# Designing a minibinder for the zebrafish C2orf76 homolog

The target is the UPF0538 protein C2orf76 homolog from Danio rerio.

Target sequence: MMCDRAVLTVRLVRSFEHRNFKPLVFKDVNLDQTVDEFISFVKQDISVRAGLPPPFRKFDYDTLKIIHQAHGAKTNELVMSLEDDEKLILREGCRLRACGVANETELAFFKMTDYIKFKADPHSEW

Starting binder: SPEDAEYEALYREMFYGIARDAVKEGRSPEDVIDEIRDEFIDDGEDADSRRHFRIFKKVFRQLMRELAQ

Co-folded model of the target and the binder:
Amino acid sequence: MMCDRAVLTVRLVRSFEHRNFKPLVFKDVNLDQTVDEFISFVKQDISVRAGLPPPFRKFDYDTLKIIHQAHGAKTNELVMSLEDDEKLILREGCRLRACGVANETELAFFKMTDYIKFKADPHSEW
Amino acid sequence: SPEDAEYEALYREMFYGIARDAVKEGRSPEDVIDEIRDEFIDDGEDADSRRHFRIFKKVFRQLMRELAQ
């Protein structure tokens, strides 16, 4: 069984309101794994990742959303639509490839309840 | 230590918005720090997590004082 290996950027979103985020690069990602398997892998990596401060390590991220297939131009900005959740949020039970994830895809990783609150009152610089 | 200075800069940037909002709301630094504690410390805490919490508290208190002026 031949699996395409991808490079993905996962932007940890600690806070939407205060723009606390940190990009992580994952290499050799199997796009035929499920969203649940990938989330578990990312959480395990975060828990032991050198140089990741405790607030980013200990935060309970639960949701992945596609930001861009290709990174825009500004590496220090989170460019994520607050729309198209049905299309862009990765569904449990879906395989990454089937959810639209490809090589060099960027994903936001966040807590859904924080996202819902932010969408209801987006007074940040978004 | 030089390593502590790096984390001081990180936490200053990371918690700037929270500190600003806390000052606007008239909250004490200690009350906000108590709410944030669990982001650093849990039942399985280790020396590294305690070190980071100390660095954070120092920076956060300083930041709130500066923003209150």
């Amino acid at each position: 069984m031949m699996c395409d290996r991808a490079v993905l950027t996962v932007r940890l979103v600690r806070s939407f309101e205060h723009r606390n985020f940190k990009p992580l690069v994952f290499k050799d990602v199997n796009l035929d794994q499920t969203v649940d398997e990938f989330i578990s892998f990312v959480k395990q990596d975060i828990s032991v990742r050198a140089g990741l401060p405790p607030p980013f390590r200990k935060f309970d991220y639960d949701t992945l959303k596609i930001i861009h297939q290709a990174h825009g131009a500004k590496t220090n900005e989170l460019v994520m639509s607050l729309e198209d959740d049905e299309k862009l949020i990765l569904r449990e039970g879906c395989r990454l490839r089937a959810c639209g994830v490809a090589n060099e895809t960027e994903l936001a990783f966040f807590k859904m309840t924080d996202y819902i609150k932010f969408k209801a009152d987006p007074h940040s610089e978004w | 230590s030089p390593e502590d200075a790096e984390y001081e800069a990180l936490y200053r940037e990371m918690f700037y918005g929270i500190a600003r909002d806390a000052v606007k709301e008239g909250r004490s630094p200690e009350d906000v720090i108590d709410e944030i504690r669990d982001e650093f410390i849990d039942d399985g805490e280790d020396a590294d997590s305690r070190r980071h919490f100390r660095i954070f508290k120092k920076v956060f208190r300083q930041l709130m004082r500066e923003l209150a002026q």

All structures and binding outcomes here are predicted by computation rather than measured.

## Step 1

Problem: How does the starting binder respond to L10F+E13N+E39D, in helices 1 and 2?

Solution: Predicted binding is stronger, making this the running best. The start has no reliable placement, but now Phe10 rests against target Pro53 and Phe56, Asn13 grazes target Asn20, and Asp39 forms a salt bridge with target Arg14. Nonpolar packing and charge pairing plausibly help, though no mutation earns individual credit.

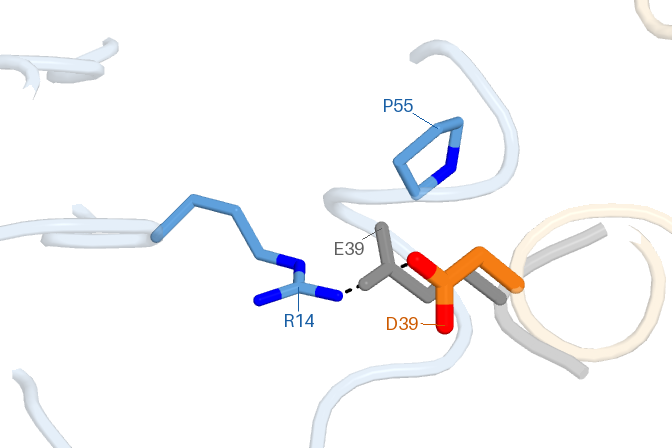
E39D beside target Arg14 and Pro55, with the old side chain gray, the new orange and target residues blue. Throughout, dashed lines are the polar contacts of just the one model drawn; only those that persist from model to model count as bonds in the text.

## Step 2

Problem: What follows from N13E+E25K+D48E, in helices 1 and 3?

Solution: The variant is probably inferior by the score. Binder position 48 loses its salt bridge to target Arg57. Target Asn20 loses both its light contact with position 13 and its hydrogen bond from the backbone of binder Met14. Position 25 has no lasting contact either way.

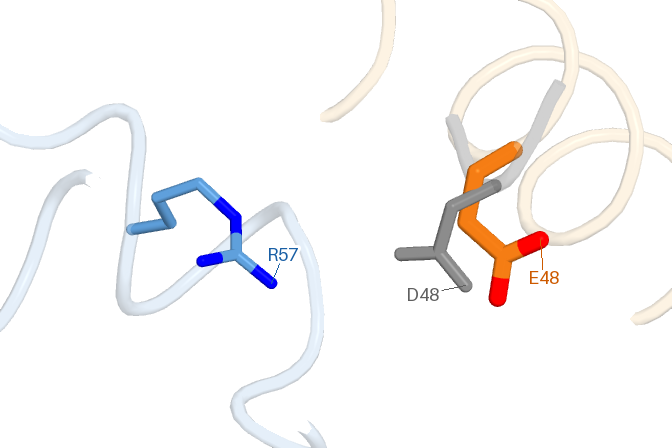
D48E with target Arg57.

## Step 3

Problem: How does Y11W+N13F+I18Q, all in helix 1, fare?

Solution: The calculation strongly disfavors it and finds no dependable pose. Previously, Tyr11 lay against target Pro53 and Pro55, and Ile18 against target His18. Larger rings may crowd the interface, and polar glutamine may replace isoleucine poorly.

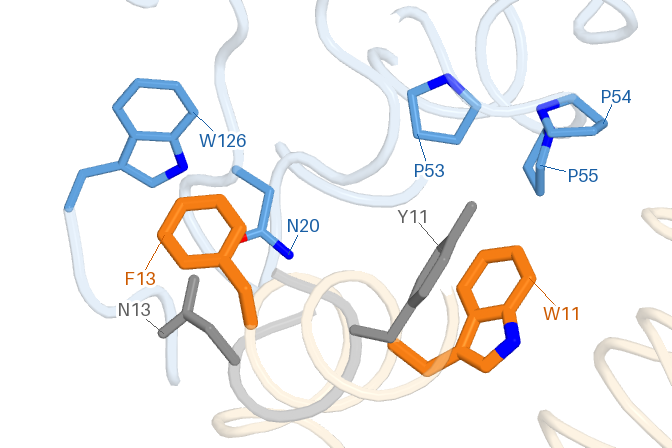
Y11W+N13F with target Asn20, Pro53, Pro54, Pro55 and Trp126.

## Step 4

Problem: N13E+D39E+Q62E puts a glutamate in each helix. What happens?

Solution: Predicted binding is weaker. Glu39 keeps the bridge to target Arg14 and packs against it and target Pro55, while position 62 stays unengaged. Position 13 leaves target Asn20 for a hydrogen bond with target Asn76. Binder Met14 again loses its backbone hydrogen bond, which may outweigh the new contacts.

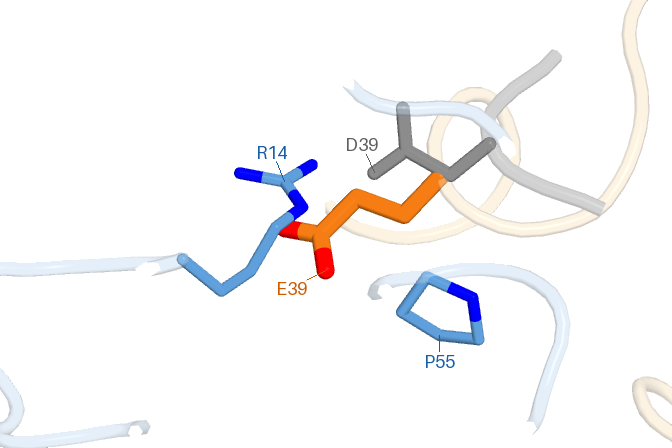
D39E with target Arg14 and Pro55.

## Step 5

Problem: What does P2G+D39E+I41L do, in helix 1, helix 2 and a loop respectively?

Solution: The predicted effect is negative, and the binder's placement becomes uncertain. Of the replaced residues, only Asp39 steadily engaged the target, at Arg14. Lengthening it is a plausible cause, though indirect effects of the others remain possible.

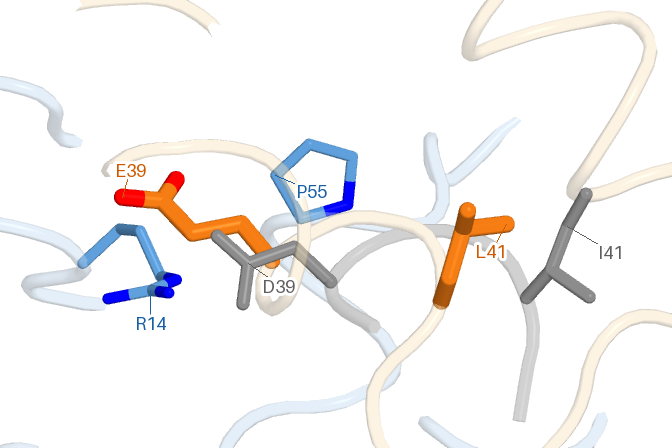
D39E+I41L with target Arg14 and Pro55.

## Step 6

Problem: How does G17N+D38Q+H52F, one mutation per helix, compare with the running best?

Solution: It is far inferior by the score, with no convincing pose. His52 had rested on target Pro54, Gly17 had brushed target His18 and Trp126, and Asp38 had skimmed target Lys58. Added bulk at 17, lost charge at 38 or lost polarity at 52 could each contribute.

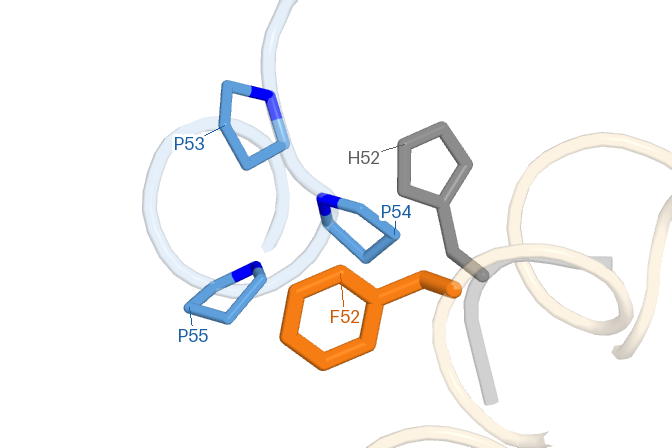
H52F with target Pro53, Pro54 and Pro55.

## Step 7

Problem: What is the effect of Y16G+S49D, in helices 1 and 3?

Solution: The calculation favors the pair, and both carry forward. Ser49 only grazed target Pro54, Arg57 and Lys58, whereas Asp49 forms salt bridges with both basic residues. That likely outweighs the bridge binder Asp48 loses to target Arg57. Position 16 has no steady contact before or after, but its contribution is not isolated.

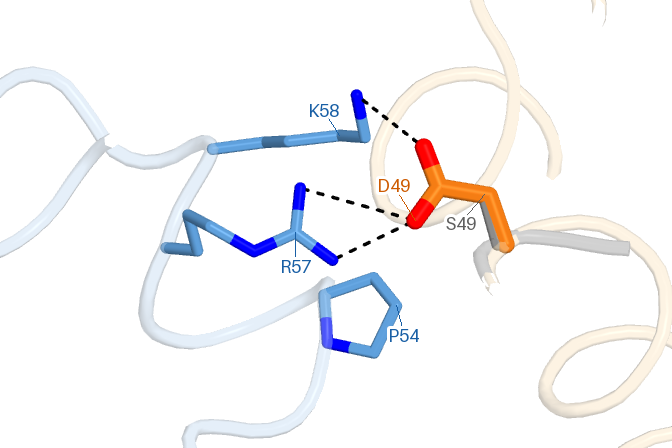
S49D with target Pro54, Arg57 and Lys58.

## Step 8

Problem: What comes of F10L+G44P, in helix 1 and the loop after helix 2?

Solution: Predicted binding is much weaker. Leu10 still meets target Pro53 but misses target Phe56, which the aromatic ring reached. Binder Tyr11, Met14 and Ile18 also lose contacts. Pro44, like the glycine, has no steady target partner but may distort the loop, so either mutation could be responsible.

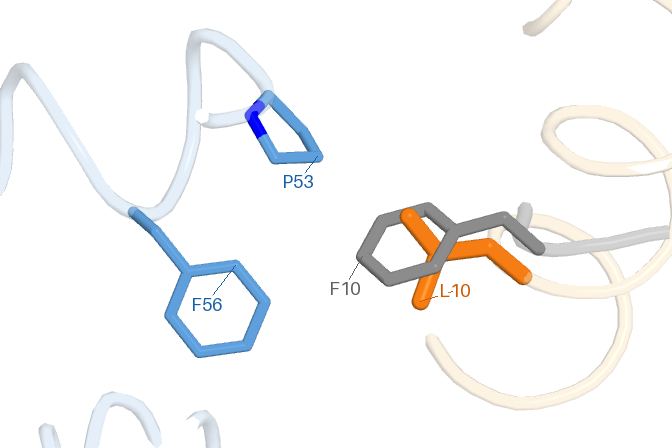
F10L with target Pro53 and Phe56.

## Step 9

Problem: How does F15Y, in helix 1, fare?

Solution: It is superior by the score and becomes the running best. Either ring only brushes target Pro55, so the contacts do not explain the gain.

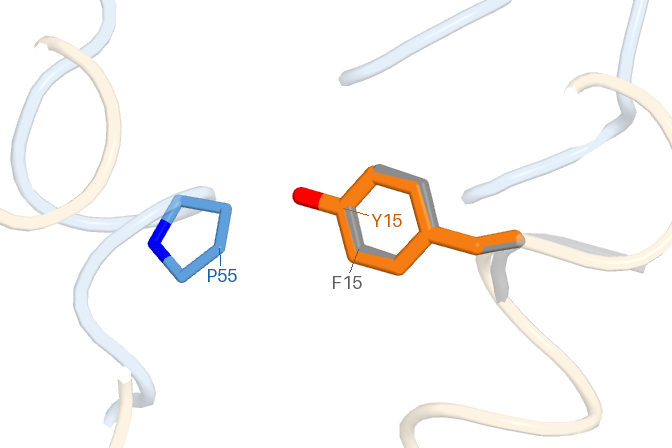
F15Y with target Pro55.

## Step 10

Problem: What happens with Y7H+D39L, in helices 1 and 2?

Solution: The predicted effect is strongly negative, and no trustworthy pose remains. Tyr7 only skimmed target Gly51 and Pro53, while Asp39 paired with target Arg14 and lay against target Pro55. Leucine cannot form that salt bridge, making it the likelier cause.

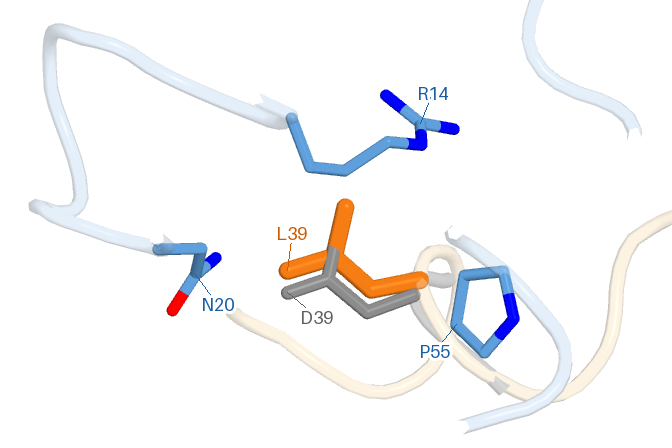
D39L with target Arg14, Asn20 and Pro55, the old binder overlaid on the new pose.

## Step 11

Problem: What does the loop mutation G44P do alone?

Solution: The calculation heavily disfavors it. Neither residue steadily touches the target, yet binder Ile18 loses its packing with target His18, and binder Asp39 with target Pro55, while binder Tyr7 and Phe10 gain contacts. Proline's restricted backbone may shift the helices in this sequence context. This mutation alone could account for step 8.

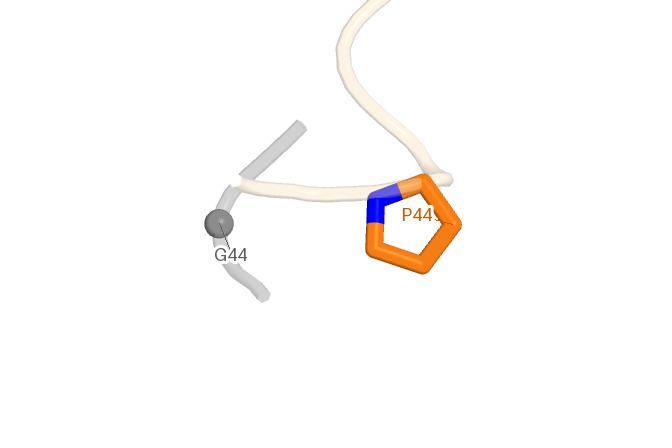
G44P, the old binder overlaid on the new pose, with no target residue near enough to draw.

## Step 12

Problem: How does I18T+D43G+G44P, in helix 1 and the same loop, compare?

Solution: Predicted binding is about unchanged, and the running best stands. The smaller Thr18 only grazes target His18, where isoleucine packed. Positions 43 and 44 remain unengaged, but binder Asp42 gains packing against target Lys58. Gly43 may restore flexibility that Pro44 removes, though this is not tested separately.

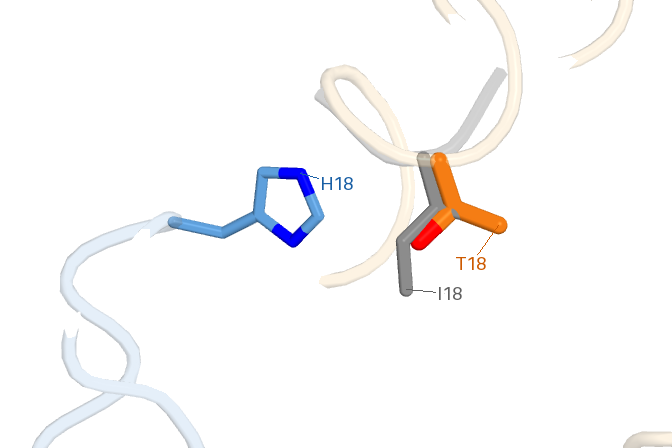
I18T with target His18.

## Step 13

Problem: What results from Y11F+D39E+H52F, spanning all three helices?

Solution: By the score it is far inferior, and the binder cannot be placed reliably. All three original residues lay against the target's Pro53 to Pro55 stretch, with Asp39 also bridging to target Arg14. The rings' polar groups or the shorter acid may matter.

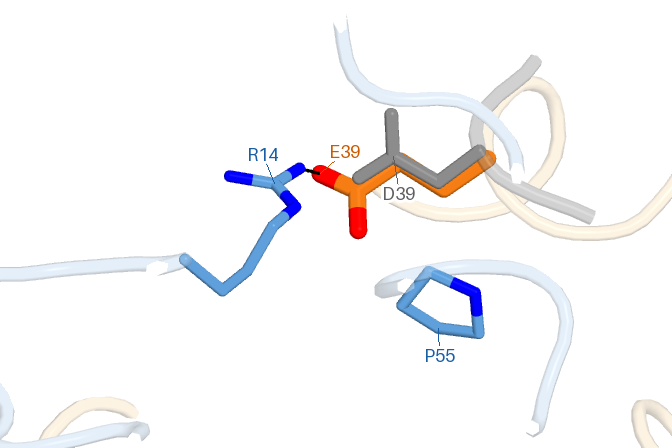
D39E with target Arg14 and Pro55.

## Step 14

Problem: What is the outcome of D21R+G44P, in helix 1 and the loop after helix 2?

Solution: Predicted binding is weaker. Asp21 hydrogen-bonded to target His18 but sat near the like charge of target Glu17. Arg21 instead forms a salt bridge with that glutamate. However, binder Asp39 loses its packing with target Pro55, as in step 11, so the proline may mask a useful charge reversal.

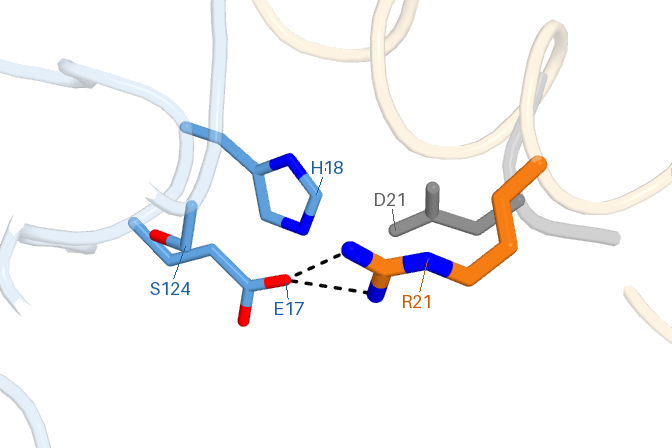
D21R with target Glu17, His18 and Ser124.

## What the target wants

The overall best comes from step 9 and carries L10F+E13N+F15Y+Y16G+E39D+S49D. It is far superior to the start by the score, with a moderately confident predicted interface.

Final binder: SPEDAEYEAFYRNMYGGIARDAVKEGRSPEDVIDEIRDDFIDDGEDADDRRHFRIFKKVFRQLMRELAQ

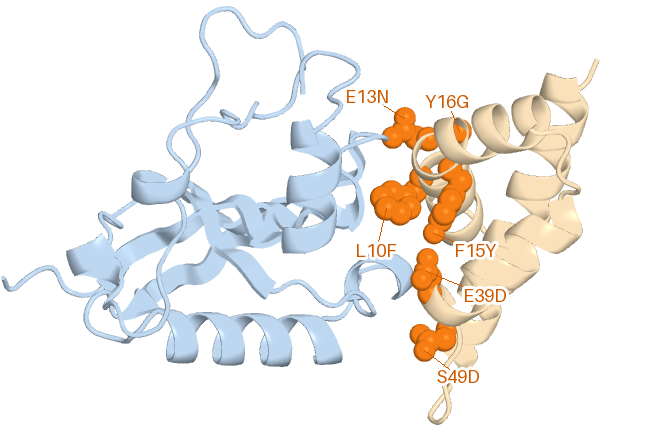
The final complex, target pale blue and binder pale orange, with side chains that differ from the start as orange spheres.

The predictions favor covering the target's Pro53 to Phe56 patch with rings and nonpolar side chains: binder Phe10, Tyr11, Met14, Phe40 and His52, with Tyr15 at the edge. Binder Met14 also makes a backbone hydrogen bond to target Asn20, and binder Ile18 offers a nonpolar surface to target His18.

Around this patch they favor aspartates facing positive charges: binder Asp39 with target Arg14, binder Asp42 with target Lys58, and binder Asp49 with target Arg57 and Lys58.

They disfavor proline at binder position 44, tolerated only alongside I18T+D43G. Glutamate or leucine at 39, phenylalanine at 52 and replacements of Tyr11 also merit caution, although each appears only in combination with other mutations.